Side-chain changes in a minibinder against a Hadesarchaea nucleotidyl transferase domain protein

The target is a polymerase nucleotidyl transferase domain-containing protein from a Hadesarchaea archaeon: MGLLIVISEFRKFKGWVLLEFFLSHPSTKIHFREVVRRLGLSPRTAQVYLRAFEKDRILLAEEIGNLRIFYLNNELPLVRELKKANLLLTLNELRFLDRFLEGNQGTVSLAVYGSYADGTNDEKSDMDFLVIKRGALDESPFKEIERRVKKDVTVMCMEPAEWNARAKERDPFYINVVRKHILLYGADLVVE

The starting binder has 63 residues: DMERILKRLLRYAKRKGAGKRVQILIELMIKLVRIESRLRRSRRRSSGSGRRRRRRRRRRRRR

Structure prediction before any mutation:
Amino acid sequence: MGLLIVISEFRKFKGWVLLEFFLSHPSTKIHFREVVRRLGLSPRTAQVYLRAFEKDRILLAEEIGNLRIFYLNNELPLVRELKKANLLLTLNELRFLDRFLEGNQGTVSLAVYGSYADGTNDEKSDMDFLVIKRGALDESPFKEIERRVKKDVTVMCMEPAEWNARAKERDPFYINVVRKHILLYGADLVVE
Amino acid sequence: DMERILKRLLRYAKRKGAGKRVQILIELMIKLVRIESRLRRSRRRSSGSGRRRRRRRRRRRRR
């Protein structure tokens, strides 16, 4: 089955285009005419989708003067899950995992942590990655994220022995990452 | 048909015990595809129904 083809075709649907804008701009408040202008949608299409997302509480609306302002409902658990899914769809579009593994053979684990891992990210958040591997990191896939997505990327790379030592010492970084992460590849981060 | 493909995918994901995040995404995908399909049908009716649009305008003017 062509799951990647299905995902690629789905991202072209106007409803996803509209939602993706808000998921990528979690703190932006924008009025109806600006949604239409920025996304190149017909007013009817924008209205139908905005109403649908408002009904599902994915978007919130408020009246300021004679303008109706829309923004993402960041406190809704569904929205936090959608933000995480949007990250994964974005990484898939970049073919990030495949490119990462081409240059980083022998990687034990690759994960996202921080605000992107729990869906609390905003426009200023770094994408935080943890790589557990021996040897030097090939950073080119991460630089491609920065170029294509216009987001700063922070990569923590350490050898398995260092990760195990942090687990044994109950290092705050280890505890924080294990608590909130998205494993993209490899072994579970929990050390026994 | 994207909707049918997604419905089959959802049934498969449920049978295999896919995580809640995956199922919620597929359900949202199905919803958005349905909305867009209705919008496309409505546009086709509008484009092919110039006579209906004129009737509505004439009825309003005759008041």
């Amino acid at each position: 089955m062509g799951l990647l083809i299905v995902i690629s075709e789905f991202r072209k649907f106007k409803g996803w285009v509209l939602l993706e804008f808000f998921l990528s701009h979690p703190s932006t408040k924008i009025h109806f005419r600006e949604v239409v202008r920025r996304l190149g949608l017909s007013p009817r299409t924008a209205q139908v989708y905005l109403r649908a997302f408002e009904k599902d509480r994915i978007l919130l609306a408020e009246e300021i003067g004679n303008l109706r302002i829309f923004y993402l409902n960041n406190e809704l658990p569904l929205v936090r899950e959608l933000k995480k899914a949007n990250l994964l769809l974005t990484l898939n579009e970049l073919r990030f995992l495949d490119r990462f593994l081409e240059g980083n053979q022998g990687t034990v684990s690759l994960a996202v942590y921080g605000s992107y891992a729990d869906g609390t990210n905003d426009e200023k958040s770094d994408m935080d990655f943890l790589v557990i591997k021996r040897g030097a990191l090939d950073e080119s896939p991460f630089k491609e994220i920065e170029r294509r997505v216009k987001k700063d990327v922070t990569v923590m790379c350490m050898e398995p022995a260092e990760w195990n030592a942090r687990a044994k010492e109950r290092d705050p970084f280890y505890i924080n990452v294990v608590r909130k992460h998205i494993l993209l590849y490899g072994a579970d981060l929990v050390v026994e | 048909d994207m909707e049918r493909i997604l419905k089959r995918l959802l049934r498969y994901a449920k049978r295999k015990g896919a995580g809640k995040r995956v199922q919620i995404l597929i359900e949202l995908m199905i919803k958005l595809v349905r909305i867009e399909s209705r919008l496309r049908r409505s546009r086709r009716r509008s484009s092919g129904s110039g006579r209906r649009r004129r009737r509505r305008r004439r009825r309003r003017r005759r008041r």

The site is mostly helical. Target Val6, Phe10, Phe13, Tyr49, Phe53 and Leu82 supply hydrophobic surface, while Arg44, Asp56 and Glu81 supply charges. The binder lays its second helix across them, with help from its first. All structures and effects on binding here are computed, and none has been tested experimentally. Each round starts from the best design so far, called the baseline.

In round 1, S42E makes the binder stickier toward the target, by prediction. Binder Ser42, in the second helix, hydrogen-bonds to target Arg44. Glutamate turns this into a salt bridge, and binder Arg43 gains a hydrogen bond to target Thr45. Pairing opposite charges is the likely benefit, and the change is kept.

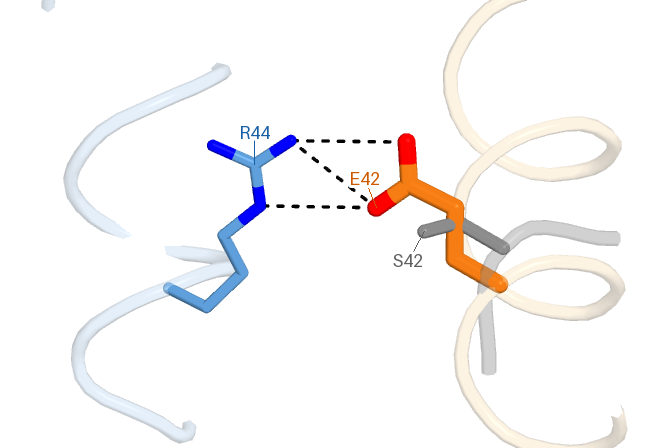
S42E beside target Arg44, with the old side chain in gray, the new one in orange and target residues in blue. Only one of the repeated predictions is pictured each time, with dashes for its possible hydrogen bonds; a bond that most other predictions lack is treated as absent in the text.

In round 2, L25V is expected to improve binding. Either side chain rests against target Leu82, while farther along the second helix binder Leu32 trades target Phe10 for Trp16. These contacts offer no clear reason for the gain. Val25 joins the baseline.

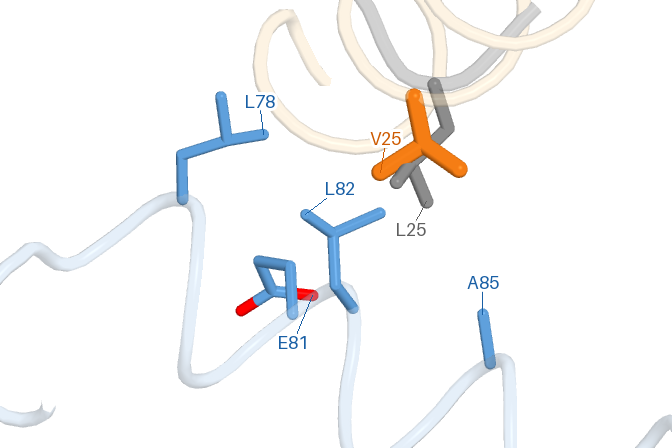
L25V with target Leu78, Glu81, Leu82 and Ala85.

Round 3 tries M2R, which greatly weakens the predicted association relative to the baseline. Binder Met2, in the first helix, lies against target Val6, Glu9, Phe10 and Phe13. Arginine keeps only the phenylalanines, and the binder shifts, making new first-helix contacts but pulling its Val25 off target Leu82. A charged tip probably suits this largely oily patch poorly. Met2 stays.

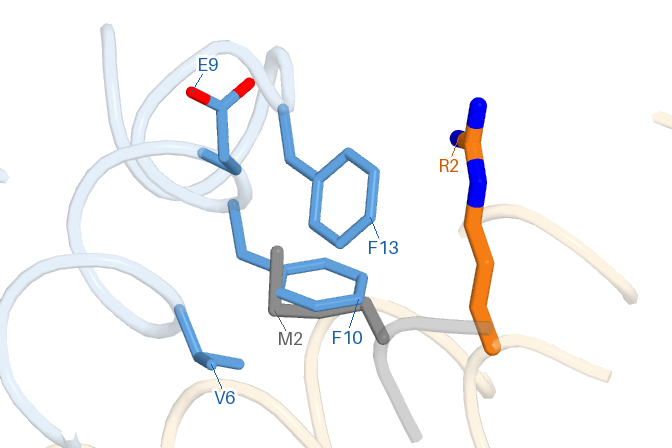
M2R with target Val6, Glu9, Phe10 and Phe13.

Round 4, L32I, is a predicted improvement on the baseline. Binder residue 32 sits at the heart of the interface, against target Gly15, Trp16, Tyr49 and Phe53. Isoleucine keeps all of these and adds Phe10, and binder Glu36 gains a hydrogen bond to the backbone of target Gly15. Branching nearer the backbone seems to fit this aromatic pocket better, and Ile32 is carried forward.

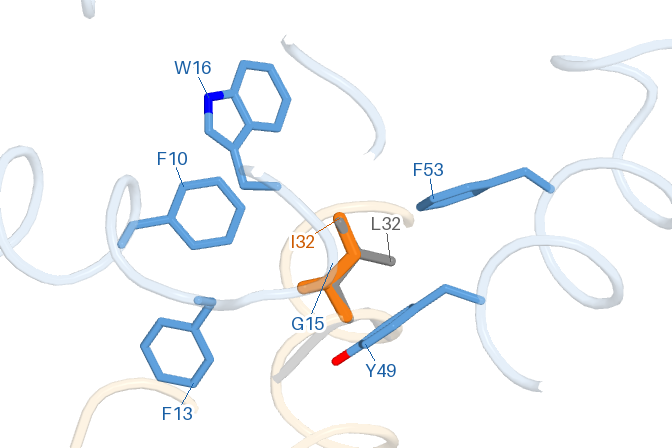
L32I with target Phe10, Phe13, Gly15, Trp16, Tyr49 and Phe53.

In round 5, S37N leaves the modeled binder no more or less sticky. Neither side chain at this second-helix position makes lasting contact with the target, which is presumably why the swap matters so little. Ser37 stays.

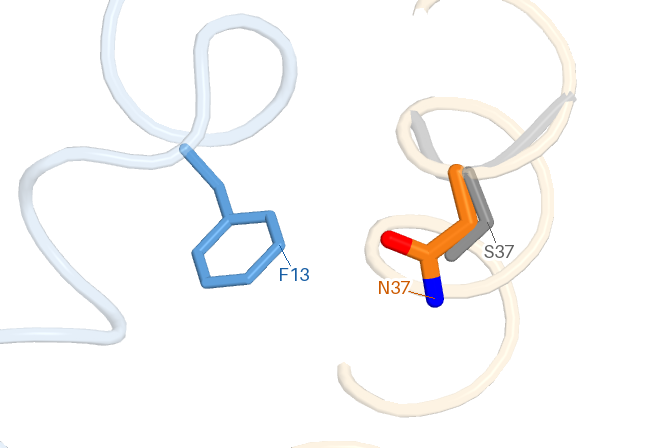
S37N with target Phe13.

In round 6, M2F is expected to weaken binding. Phenylalanine touches the same target residues as methionine, but binder Ile32 loses target Trp16, and binder Arg43 loses its bond to target Thr45. The rigid ring may seat the binder less comfortably than flexible methionine does. The change is dropped.

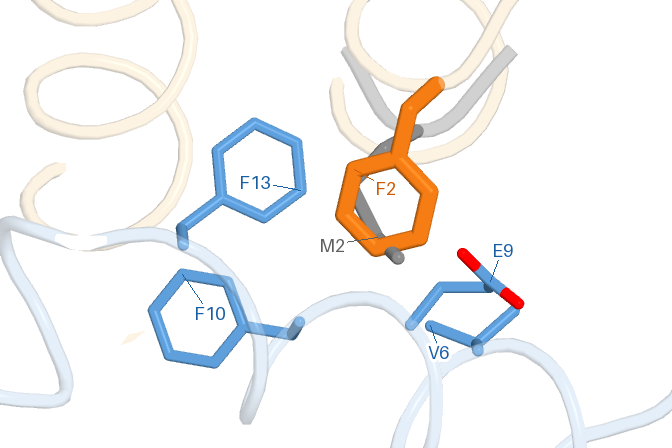
M2F with target Val6, Glu9, Phe10 and Phe13.

Round 7 combines M2F, L28F and I32D, and the predicted association is far weaker than the baseline's. No reliable bound arrangement emerges, so there are no new contacts to read. In the baseline, binder Leu28 nestles against target Phe53, Ile58 and Leu82. Extra bulk there or a buried charge at binder position 32 could hurt, and M2F is already unfavorable alone. None is kept.

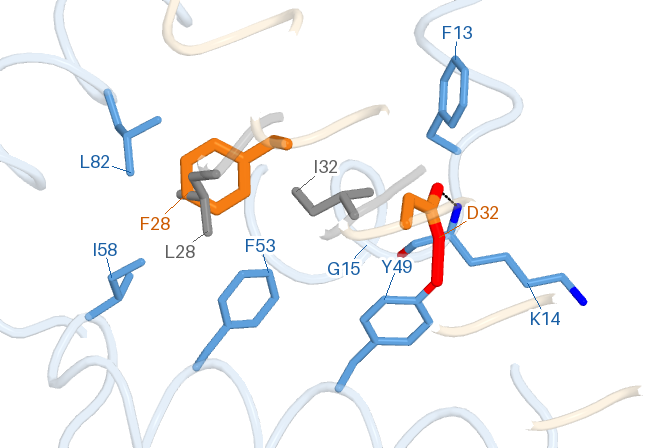
I32D and L28F with target Phe13, Lys14, Gly15, Tyr49, Phe53, Ile58 and Leu82.

Round 8, K31A, is a predicted step back from the baseline. Binder Lys31, in the second helix, forms a salt bridge with target Asp56, whereas alanine makes no stable contact. The bond from binder Arg43 to target Thr45 also goes. Alanine may simply be too short to reach this part of the site, and Lys31 stays.

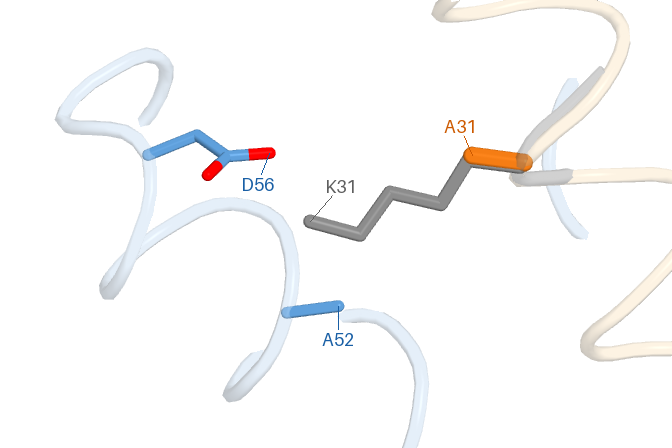
K31A with target Ala52 and Asp56.

In round 9, E42D leaves predicted stickiness about where it was. Aspartate is shorter than glutamate but still pairs with target Arg44, suggesting that charge matters more than reach here. The baseline keeps Glu42.

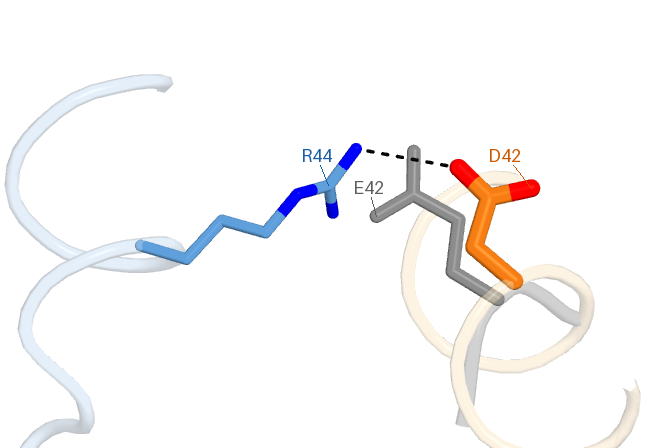
E42D with target Arg44.

In round 10, R21Q, K31V and I32V together are expected to weaken binding sharply. The binder can no longer be placed with confidence. In the baseline, its Arg21 leans on target Glu81, its Lys31 pairs with target Asp56, and its Ile32 fills the aromatic pocket. Shortening all three may remove too much contact, though no single change can be blamed. The set is discarded.

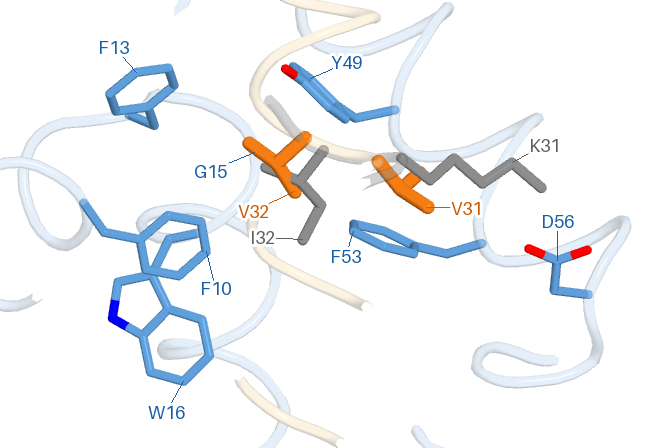
I32V and K31V with target Phe10, Phe13, Gly15, Trp16, Tyr49, Phe53 and Asp56.

Round 11 brings K31F, I35V and L39F, which greatly weaken the computed association. Again the bound position is uncertain. Binder Ile35 normally touches target Tyr49, and binder Leu39, a turn later, covers target Thr45, Val48 and Tyr49. Reshaping that surface while putting a ring near target Asp56 may spoil the fit, but the effects cannot be separated. The baseline stands.

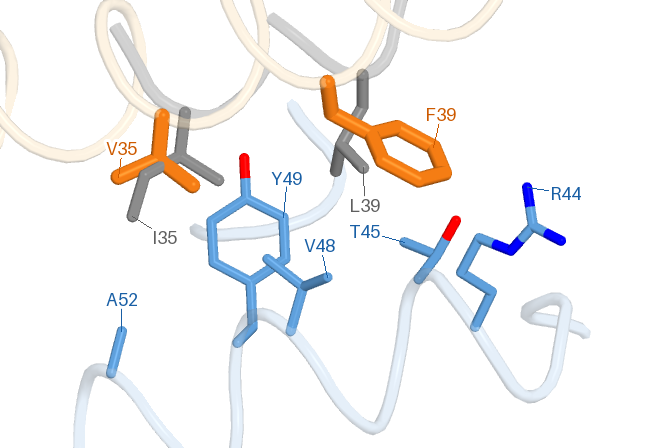
L39F and I35V with target Arg44, Thr45, Val48, Tyr49 and Ala52.

Round 12, V25L, amounts to no predicted change from the baseline. The restored leucine touches target Leu78 as well as Leu82, while binder Arg43 lets go of target Thr45. Valine's advantage from round 2 does not show now that binder Ile32 is present, so it may depend on context. Val25 stays.

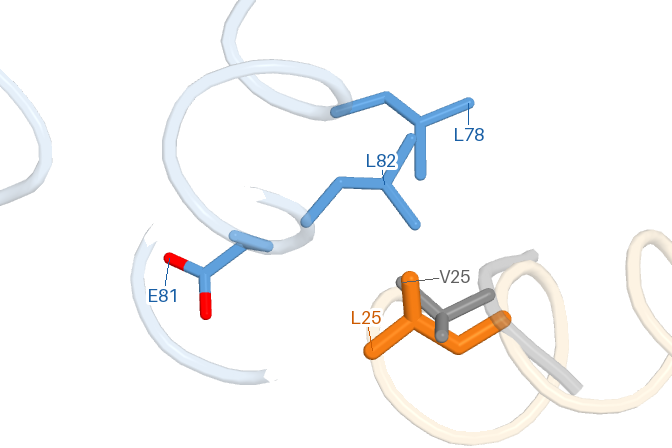
V25L with target Leu78, Glu81 and Leu82.

In round 14's predecessor, round 13, R21Q, L28N and I32K make the modeled binder far less sticky. There is no dependable complex to inspect. Binder positions 28 and 32 both face hydrophobic target surface, where burying an amide or a charge would probably be costly, although neither change is tested alone. All three are dropped.

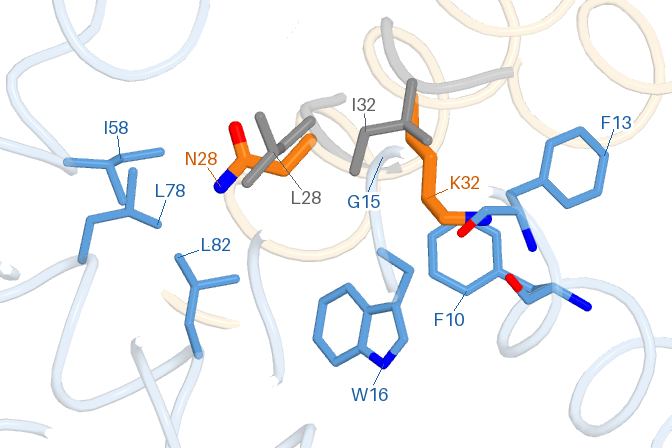
I32K and L28N, with the variant laid onto the earlier design's pose, beside target Phe10, Phe13, Gly15, Trp16, Ile58, Leu78 and Leu82.

In round 14, I5A, I24E and E36G together are expected to improve binding. Binder Ala5 still touches target Val6, while binder Glu24 only grazes target Leu78, where isoleucine had rested. Binder Gly36 keeps a backbone hydrogen bond to target Tyr49 but gives up glutamate's packing against target Phe13 and Lys14 and all its side-chain hydrogen bonds. Elsewhere, binder Leu6 gains target Phe10, and binder Arg43 loses target Thr45.

Contacts are mostly lost, so they do not explain the gain. Removing a partly buried charge at binder position 36 might help, but no variant isolates that effect. All three changes enter the baseline.

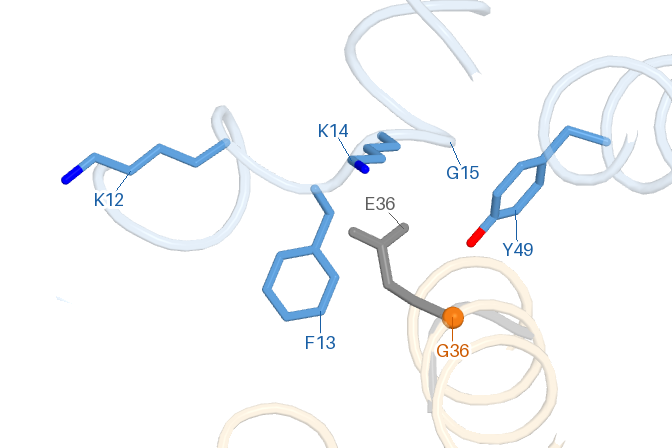
E36G with target Lys12, Phe13, Lys14, Gly15 and Tyr49.

Round 15 tries E24D, which does not appreciably alter the predicted association. Both acids merely brush target Leu78, so their length probably matters little. Glu24 stays.

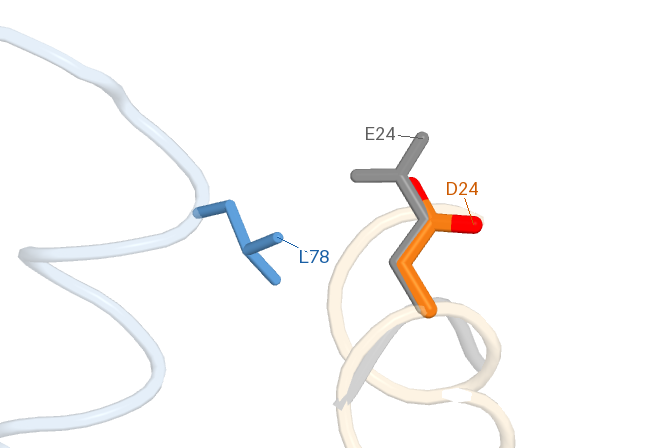
E24D with target Leu78.

Round 16, with R21E, V22T and M29R, is a large predicted regression. Binder residue 21 still lies against target Pro77 and Glu81, but now puts an acid beside an acid. Binder residue 22 hardly reaches target Glu81 in either form. Binder Arg29 keeps methionine's contact with target Phe10 and adds Ile7, while binder Leu6 loses Phe10. Charge repulsion and a charge on oily surface are both plausible causes. None of these changes is kept.

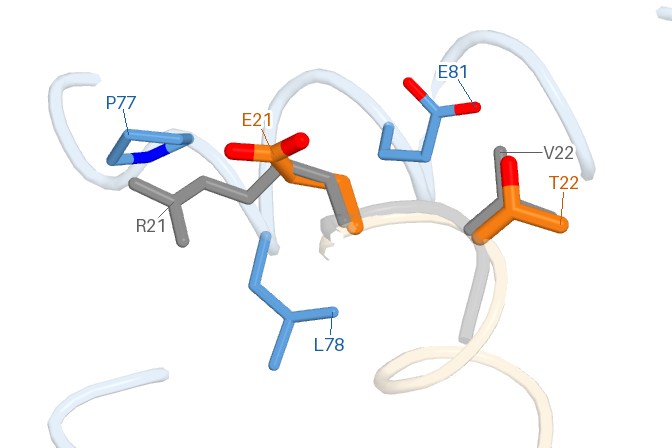
R21E and V22T with target Pro77, Leu78 and Glu81.

In round 17, K31Q leaves the binder about as sticky as before in the prediction. The salt bridge disappears, and glutamine only skims target Ala52 and Asp56. Taken with the loss for alanine, this suggests that a longer polar side chain is enough, even without a charge. The baseline keeps Lys31.

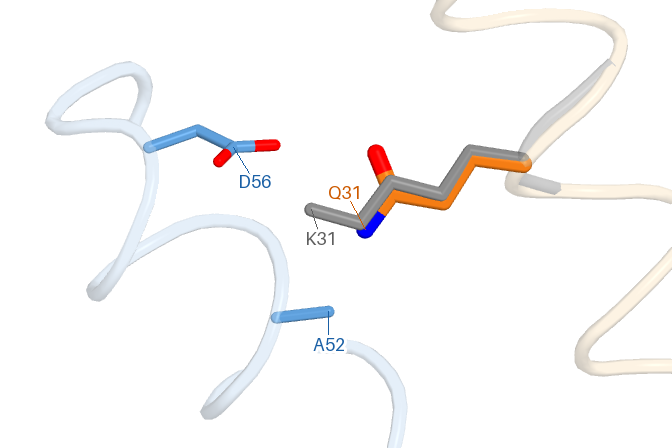
K31Q with target Ala52 and Asp56.

In round 18, I32F is expected to weaken binding severely. This change alone leaves the binder without a trustworthy placement. Phenylalanine is hydrophobic too, so the likely trouble is fitting its ring where isoleucine sits among target Phe10, Gly15, Trp16, Tyr49 and Phe53. Ile32 stays.

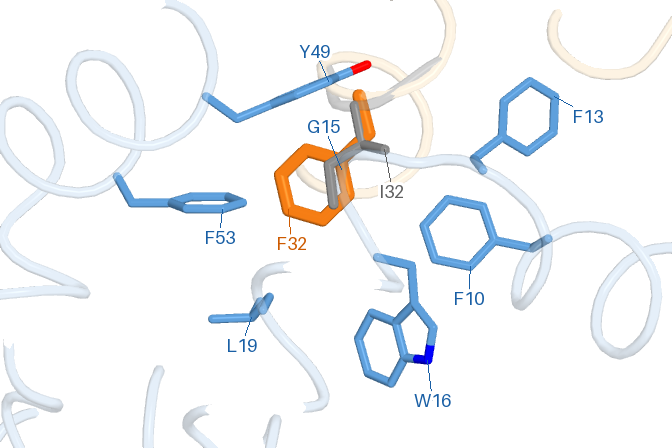
I32F with target Phe10, Phe13, Gly15, Trp16, Leu19, Tyr49 and Phe53.

The best design overall is the one from round 14, carrying I5A, I24E, L25V, L32I, E36G and S42E. Its interface is modeled with confidence, and it is predicted to bind far better than the start.

Its sequence is: DMERALKRLLRYAKRKGAGKRVQEVIELMIKIVRIGSRLRRERRRSSGSGRRRRRRRRRRRRR

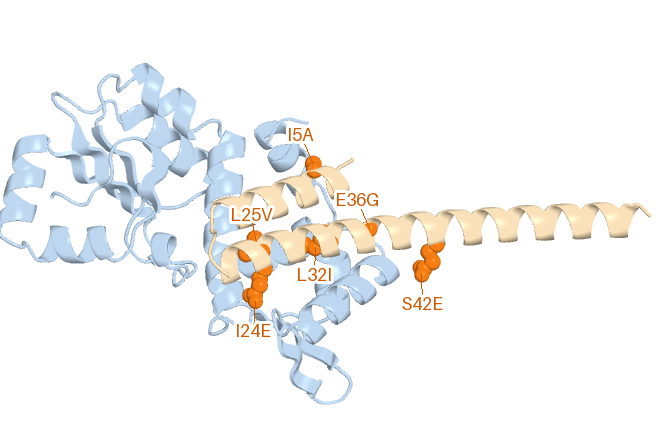
The whole final complex, with the target in pale blue, the binder in pale orange and the side chains that differ from the start as orange spheres.

For this target, the predictions favor a helix with an aliphatic face centered on binder position 32, where isoleucine does better than leucine and far better than phenylalanine. Binder Leu28, Met29, Val33, Ile35 and Leu39 complete that face, along with valine or leucine at 25. On the first helix, methionine at 2 is preferred for the patch around target Phe10 and Phe13. Toward the edges, the predictions favor either acid at binder 42, opposite target Arg44, and lysine or glutamine at binder 31, near target Asp56. Binder Ala5, Glu24 and Gly36 are supported only as a set.

The changes to avoid in the binder are phenylalanine at 2 or 32, arginine at 2 and alanine at 31. Polar or charged side chains at 28, 29 and 32 also look unfavorable, though that evidence comes only from combined changes.